# Side-chain substitutions in an antibody Fv directed at a MoaD/ThiS family protein

The site on this bacterial MoaD/ThiS family protein posed a mixed chemical problem. Aromatic side chains lay among charged ones, beside a glycine-rich loop whose backbone offered hydrogen-bonding groups. A binder had to cover the nonpolar surface without leaving the polar groups unpartnered.

Target sequence: MQVNVKLLGWMREFLGDGIAHFDDKDFELAEGHTLGELINTLGFRTETPFMTMQNGDRVVDSVLDTTVIKDGDKIVFVPPLKGG

Starting Fv: VH: QVQLVQSGAEVKKPGASVKVSCKASGYTFTSGLLHWVRQAPGQGLEWMGTISPDDDYENYAQKFQGRVSMTRDTSTSTVYMELSSLRYEDTAVYYCARRSHYYINNTIPRLIQAFAYWGQGTLVTVSS VL: QSVLTQPASVSGSPGQSITISCTGTSSDIGDNDYLSWYQQHPGKAPKLMIYEVSKRPSGVSSRFSGSKSGNTASLTISGLQAEDEADYYCFSARGIFSFVFGGGTKLTVL

In silico complex, binder last:
């Protein structure tokens, strides 16, 4: 299944080399993948708190491991508000 | 090819400030964080801080809070590190550095949480 | 605050294997897999040799290997060569903005 992922701010570094400021990335994932599995695959679960959006809706941290991703989903991860 | 090219050596008096530049090329400048690491003569490596060119996020090591400032110019793909109130012990080589990625099955990126790309270093000498 | 402890120096003869140790806390090493090793020749920037405990960047010789046990990380260099003479630093990323270097080990090839 195809999933569109956007990481904002400093989290964009986890999407790979050469991701432009407003770009997102499409991933091909196996059916039945959860948001928790996606986060673990990209490697930012334990770094800092973040906010997860699925198709414009907030997904709270406690259900990330049980929230299934569907084909065509748009996922956004937002970093905490931390100043320089 | 990712390259980080730094400004030339500086000689400063105690109490002055120094501003070192790091020009990035070979990647999308706003997609990665840049870090500053220094090394005093005969000493080890010391992380000073990080700047995100994307969103003005800055994070400094506690030792340098209040004396260090990091800025960027996206039009020239350049970051700057300014260290003020210089002391003799600030004599060091200053490096800018960046992380990189590996790819699982050539498609899924994983951030290498270490500095894979380094500038050539800038010697700052604090002398009277 | 935290310091990764390395021996000040180690030595070996060409063709031998040597191991450089790096000891820290559970948060630095034991419970953390973002452990790396840098090689630095005089006058040069550090070069990343090992990341994530035991992985090698492209272009780094398989003579370099990494491991950890408990709160001690280890860099092993097999088939020691003259060009391996350098300073070696362990490194721990305890978080996205939390980094610590070891004090460094001078390797001499006799």
């Amino acid at each position: 299944m195809q999933v569109n992922v956007k990481l904002l701010g400093w989290m964009r570094e986890f999407l790979g080399d050469g991701i432009a400021h407003f770009d997102d990335k499409d991933f091909e994932l196996a059916e039945g993948h959860t948001l928790g599995e996606l986060i673990n695959t990209l490697g930012f679960r334990t770094e800092t708190p973040f906010m997860t959006m699925q198709n414009g809706d907030r997904v709270v941290d406690s259900v990330l491991d049980t929230t299934v991703i569907k084909d065509g989903d748009k996922i956004v991860f937002v970093p905490p508000l931390k100043g320089g | 090819q990712v390259q980080l090219v730094q400004s030339g050596a500086e000689v400063k008096k105690p109490g002055a400030s120094v501003k070192v530049s790091c020009k990035a090329s070979g990647y999308t400048f706003t997609s990665g964080l840049l870090h500053w690491v220094r090394q005093a003569p005969g000493q080890g490596l010391e992380w000073m801080g990080t700047i995100s060119p994307d969103d003005d996020y800055e994070n400094y090591a506690q030792k340098f809070q209040g004396r260090v400032s990091m800025t960027r110019d996206t039009s020239t793909s350049t970051v700057y590190m300014e260290l003020s109130s210089l002391r003799y012990e600030d004599t060091a080589v200053y490096y800018c550095a960046r992380r990189s990625h590996y790819y699982i099955n050539n498609t899924i990126p994983r951030l290498i949480q270490a500095f894979a790309y380094w500038g050539q270093g800038t010697l700052v000498t604090v002398s009277s | 605050q935290s310091v990764l402890t390395q021996p000040a120096s180690v030595s070996g003869s060409p063709g031998q294997s040597i191991t450089i140790s790096c000891t820290g806390t559970s948060s630095d090493i034991g419970d953390n897999d973002y452990l790396s090793w840098y090689q630095q020749h005089p006058g040069k920037a550090p070069k990343l040799m090992i990341y994530e405990v035991s992985k090698r960047p492209s272009g780094v010789s398989s003579r370099f290997s990494g491991s950890k046990s408990g709160n001690t990380a280890s860099l092993t260099i097999s088939g020691l060569q003259a060009e391996d003479e350098a300073d070696y630093y362990c490194f721990s990323a305890r978080g996205i903005f939390s980094f610590v270097f070891g004090g460094g080990t001078k390797l001499t090839v006799l």

All structures, and all verdicts on binding, came from computation rather than measurement. Each candidate was compared with its parent, the best design up to that point. Numbering is sequential along each chain; antibody residues are marked VH or VL.

## 1. VH S100G, H101R and L111A

Predicted affinity was maintained with these CDR-H3 substitutions. VH Arg101 kept the histidine's hydrogen bond to the target's Glu13 backbone and formed a salt bridge with Asp17, but packed less widely. VH Ala111 retained target Phe14 and lost Glu13, while VH position 100 still made no steady contact. Gains and losses may have cancelled, and the parent was kept.

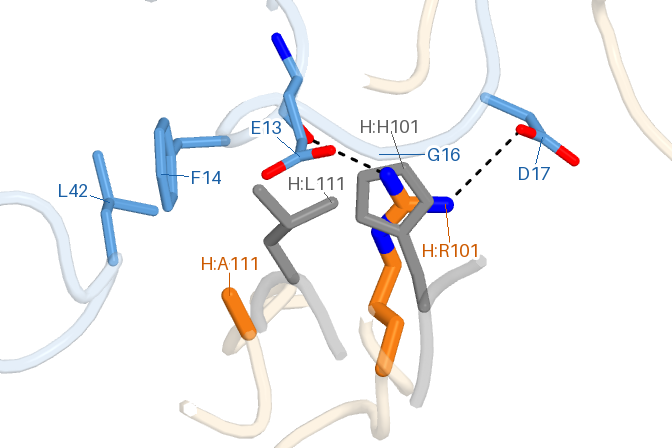
VH H101R and L111A near target Glu13, Phe14, Gly16 and Asp17, with old side chains gray, new ones orange and target residues blue. In every panel, a dashed line is a polar contact in that particular model; the discussion ignores those that don't recur across predictions.

## 2. VH L33Q

With L33Q in place, modelled binding was about the same as the parent's. In CDR-H1, leucine had packed against target Trp10 and Glu13, whereas the more polar glutamine only grazed them. The contacts did not explain why this cost so little. The parent remained.

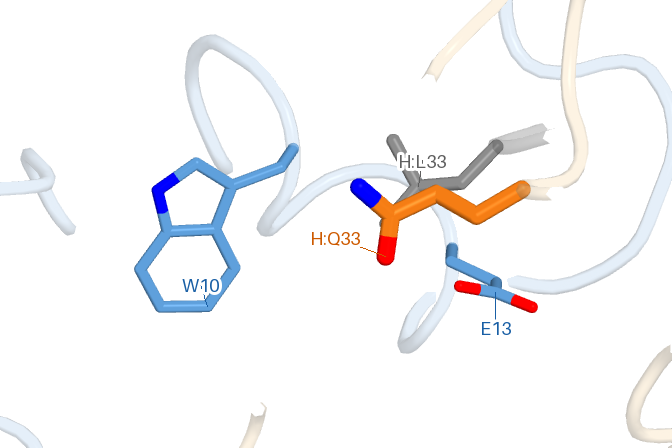
VH L33Q beside target Trp10 and Glu13.

## 3. VH S31D

Computation placed S31D level with the parent, which was retained. The serine had only brushed the target; aspartate formed a salt bridge with Arg12 and a hydrogen bond to the Gly18 backbone. It also approached the like charge of target Asp17, which may have offset those gains.

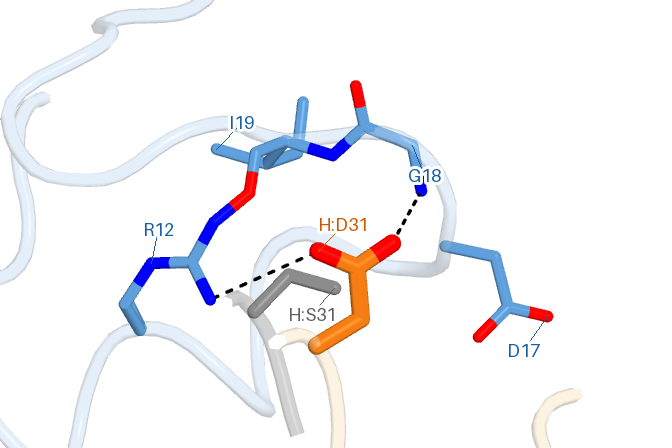
VH S31D with target Arg12, Asp17, Gly18 and Ile19.

## 4. VH D56T

Judged against the parent, the D56T variant's predicted hold was neither firmer nor looser. This CDR-H2 position went from no steady contact to a marginal one with target Lys82, suggesting that it was peripheral. The substitution was not kept.

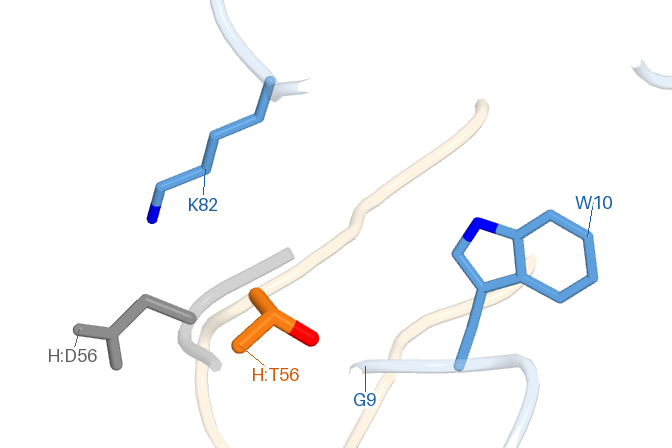
VH D56T with target Gly9, Trp10 and Lys82.

## 5. VH Y103R

Y103R left predicted affinity unchanged and was not adopted. The CDR-H3 tyrosine had hydrogen-bonded to the target's Asp17 backbone. Arginine lost that bond and placed its positive charge near target Lys25, but neither change appeared to matter much.

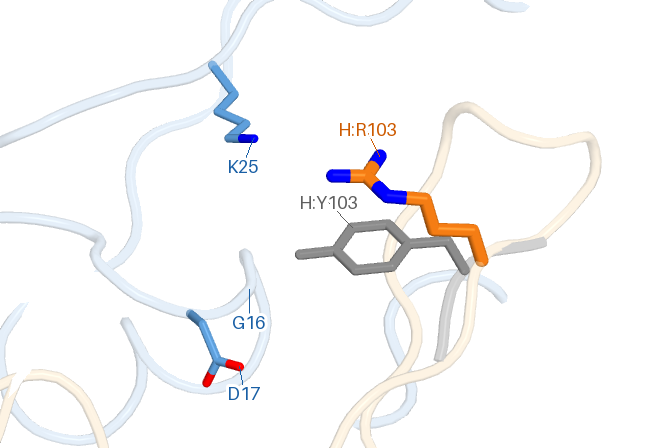
VH Y103R near target Gly16, Asp17 and Lys25.

## 6. VH E58D

With E58D, computed binding matched the parent's, and the parent stayed. Shortening this CDR-H2 side chain preserved its charge and added only a glancing contact with target Lys82, where there had been no steady one.

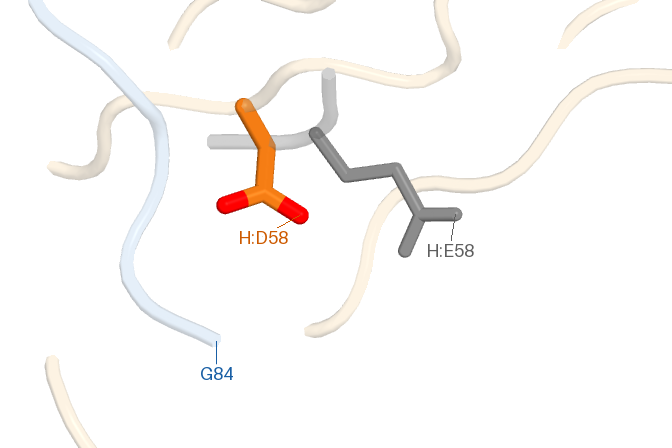
VH E58D and target Gly84.

## 7. VH D56Y, Y57K and R110T

This candidate was predicted to fall below the parent and was discarded. VH Tyr57 had packed on target Trp10 and Lys82, but lysine made no steady contact, nor did the new VH Tyr56. VH Thr110 lost the arginine's hydrogen bond to the target's Thr41 backbone. Lost aromatic packing was a plausible cause, though it was not isolated.

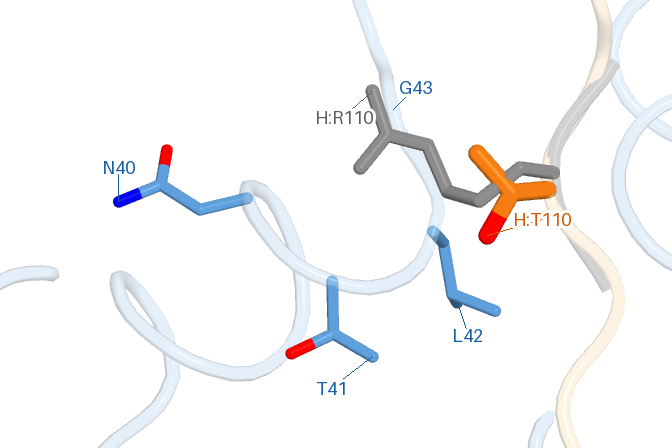
VH R110T beside target Asn40, Thr41, Leu42 and Gly43.

## 8. VH G32E and R99Y, VL F97T

This variant's predicted hold was far looser than the parent's, and it was dropped. Its position on the target could not be modelled reliably. The substitutions removed the VH Arg99 salt bridge to target Glu13 and the VL Phe97 ring that lay on Trp10, and introduced an acid at VH position 32, next to Glu13. Any of these could have contributed.

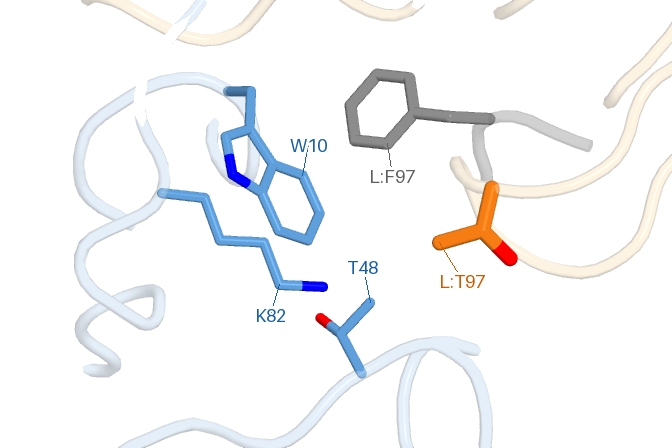
VL F97T with target Trp10, Thr48 and Lys82, the variant superimposed on the parent's pose.

## 9. VH R110Y

Predicted affinity was preserved with R110Y, and the parent stood. Tyrosine gave up the hydrogen bond to the target's Thr41 backbone, while VH Ser31 gained one to the Asp17 backbone. The arginine thus seemed dispensable, pointing to the other substitutions in candidate 7.

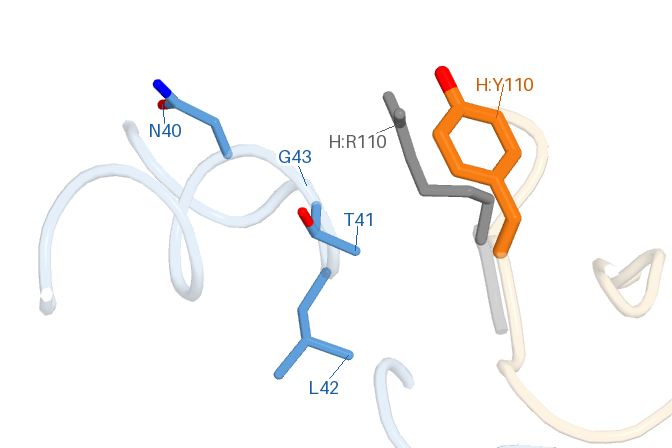
VH R110Y beside target Asn40, Thr41, Leu42 and Gly43.

## 10. VH H101S, P109L and R110H

With these substitutions, modelled binding was much weaker than the parent's. No trustworthy complex emerged, and the candidate was rejected. VH His101 had engaged target Glu13, Gly16 and Asp17, and VH Pro109 had packed on Leu15, Gly16, Phe27 and Leu42. Serine may have been too short to replace the histidine, but its effect could not be separated from the changes at VH positions 109 and 110.

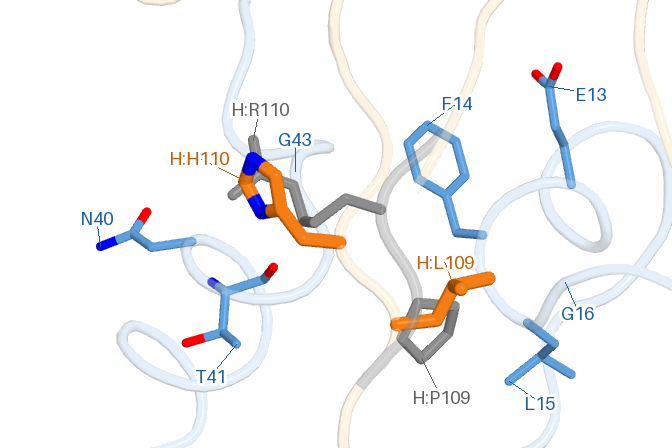
VH P109L and R110H with target Glu13 to Gly16, Asn40, Thr41 and Gly43.

## 11. VH H101Y and P109E, VL I96H

Computation placed this candidate above the parent, and it became the new parent. VH Tyr101 preserved the histidine's packing and bonded to the backbone of target Glu13 and Gly16. VH Glu109 traded most of the proline's nonpolar contacts for a salt bridge with target Lys25 and a hydrogen bond to the Asp17 backbone, despite the neighboring like charge.

In CDR-L3, VL His96 kept the isoleucine's contacts with target Trp10, Phe14 and Thr48, reached Phe44, and added hydrogen bonds to Thr46 and Thr48. VH Gln113 and VL Tyr34 also gained packing contacts. The broader, more polar interface probably helped, although no single substitution could be credited.

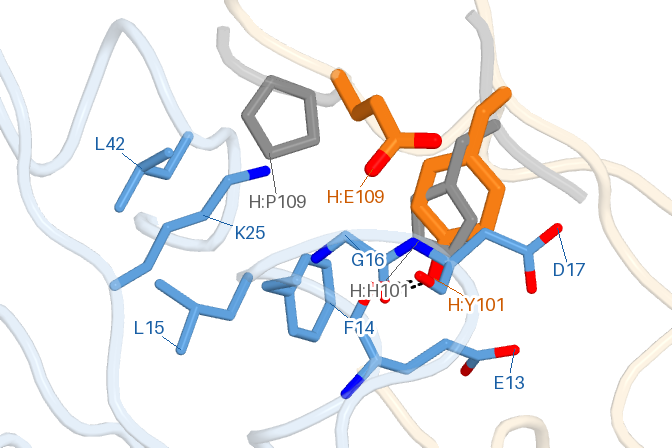
VH P109E and H101Y with target Glu13 to Asp17, Lys25 and Leu42.

## 12. VH Y57V, I104T and Q113I

Against the new parent, this variant's predicted hold was far looser. It gave no dependable binding geometry and was set aside. Valine removed the VH Tyr57 ring from target Trp10, and isoleucine could not supply the side-chain hydrogen bonding of VH Gln113, which had engaged the target's Gly43 backbone. VH Ile104 had scarcely touched Thr41 and seemed a less likely cause.

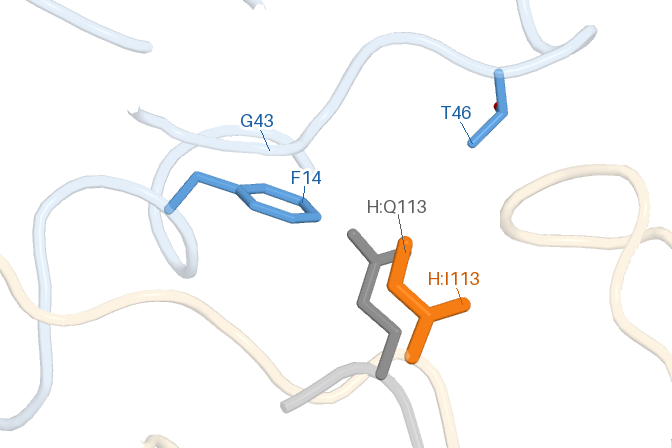
VH Q113I near target Phe14, Gly43 and Thr46.

## 13. VH G32H

G32H improved predicted affinity and was carried forward. The CDR-H1 glycine had only skirted target Glu13. Histidine packed on Asp17 and hydrogen-bonded to it and to the Gly18 backbone, while neighboring VH Ser31 bonded to the Ile19 backbone. The imidazole apparently filled unused space with suitable polar groups, outweighing contacts lost by VH Glu109 and VL His96.

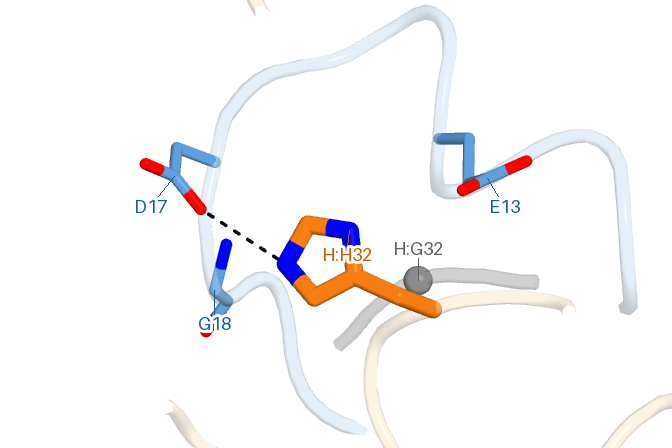
VH G32H with target Glu13, Asp17 and Gly18.

## 14. VH Y57F and I104S, VL H96I

With these substitutions, computed binding was weaker than the parent's, so they were discarded. VH Phe57 kept target Trp10 but lost Lys82, VH Ser104 lost a marginal contact with Thr41, and VH Asp54 disengaged from His21. VL Ile96 packed more widely than the histidine, which in this parent had packed only on Trp10. Additional nonpolar contact evidently did not suffice.

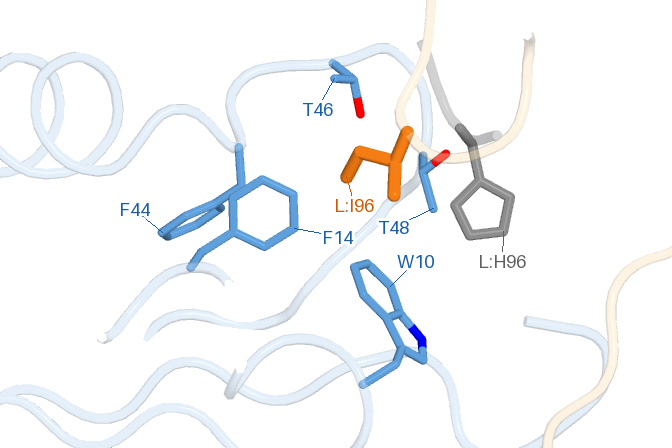
VL H96I with target Trp10, Phe14, Phe44, Thr46 and Thr48, the parent superimposed on the new pose.

## 15. VH L33W, D54E and Y101F

This candidate was predicted to lie far below the parent and was abandoned, with no credible placement on the target. Tryptophan may have crowded the space VH Leu33 occupied against target Trp10 and Glu13. Glutamate lengthened the acid paired with target Arg12 and His21, and VH Phe101 lacked the tyrosine's hydrogen-bonding hydroxyl. Their separate effects remained unknown.

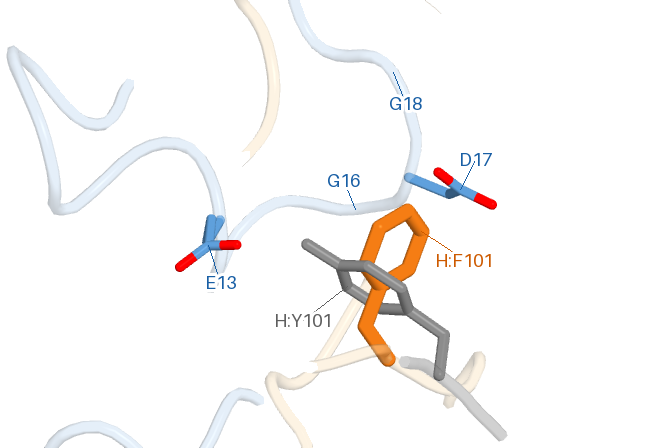
VH Y101F with target Glu13, Gly16, Asp17 and Gly18, the variant superimposed on the parent's pose.

## 16. VH N106L, VL R94P and S98R

This variant's predicted hold was firmer than the parent's, and all three substitutions were kept. None of the positions had made steady contact before, and afterwards only VL Pro94 even grazed the target, at Thr46. However, VL His96 left target Trp10 and hydrogen-bonded with Thr46 and Glu47. An indirect reshaping of CDR-L3 was therefore possible, but unproven.

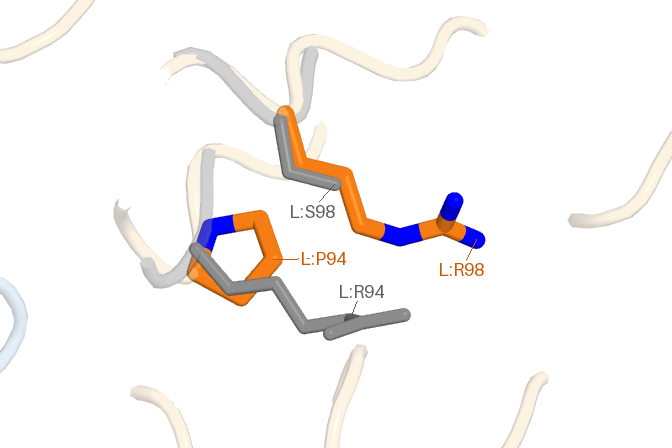
VL R94P and S98R, with no target residue near enough to be drawn.

## The final design and the demands of the site

Candidate 16 was the best design overall, with a confidently modelled interface and predicted binding far better than the starting Fv's. It carried VH G32H, H101Y, N106L and P109E, and VL R94P, I96H and S98R.

Final Fv: VH: QVQLVQSGAEVKKPGASVKVSCKASGYTFTSHLLHWVRQAPGQGLEWMGTISPDDDYENYAQKFQGRVSMTRDTSTSTVYMELSSLRYEDTAVYYCARRSYYYINLTIERLIQAFAYWGQGTLVTVSS VL: QSVLTQPASVSGSPGQSITISCTGTSSDIGDNDYLSWYQQHPGKAPKLMIYEVSKRPSGVSSRFSGSKSGNTASLTISGLQAEDEADYYCFSAPGHFRFVFGGGTKLTVL

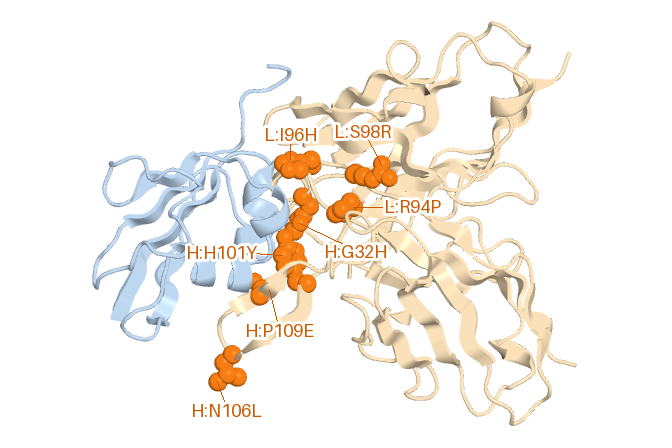
The final complex, with the target pale blue, the binder pale orange and side chains differing from the start as orange spheres.

The predictions favored hydrogen-bonding rings along the target's Glu13 to Gly18 stretch: histidine at VH 32, the only gain isolated to one substitution, and tyrosine at VH 101. The favored design also matched charges, pairing VH Asp54, Arg98, Arg99 and Glu109 with target Arg12, Asp17, Glu13 and Lys25, respectively. Aromatic VH Tyr57 and VL Phe97 covered Trp10, while polar VH Gln113, VL Tyr34 and VL His96 engaged the target backbone from Gly43 to Thr48.

The predictions argued against removing the aromatic cover of Trp10, stripping side-chain hydrogen bonding from VH 101 or 113, and putting an acid at VH 32 or great bulk at VH 33, although each warning rested on combined substitutions. Single changes at VH 31, 56, 58, 103 and 110 offered no predicted gain.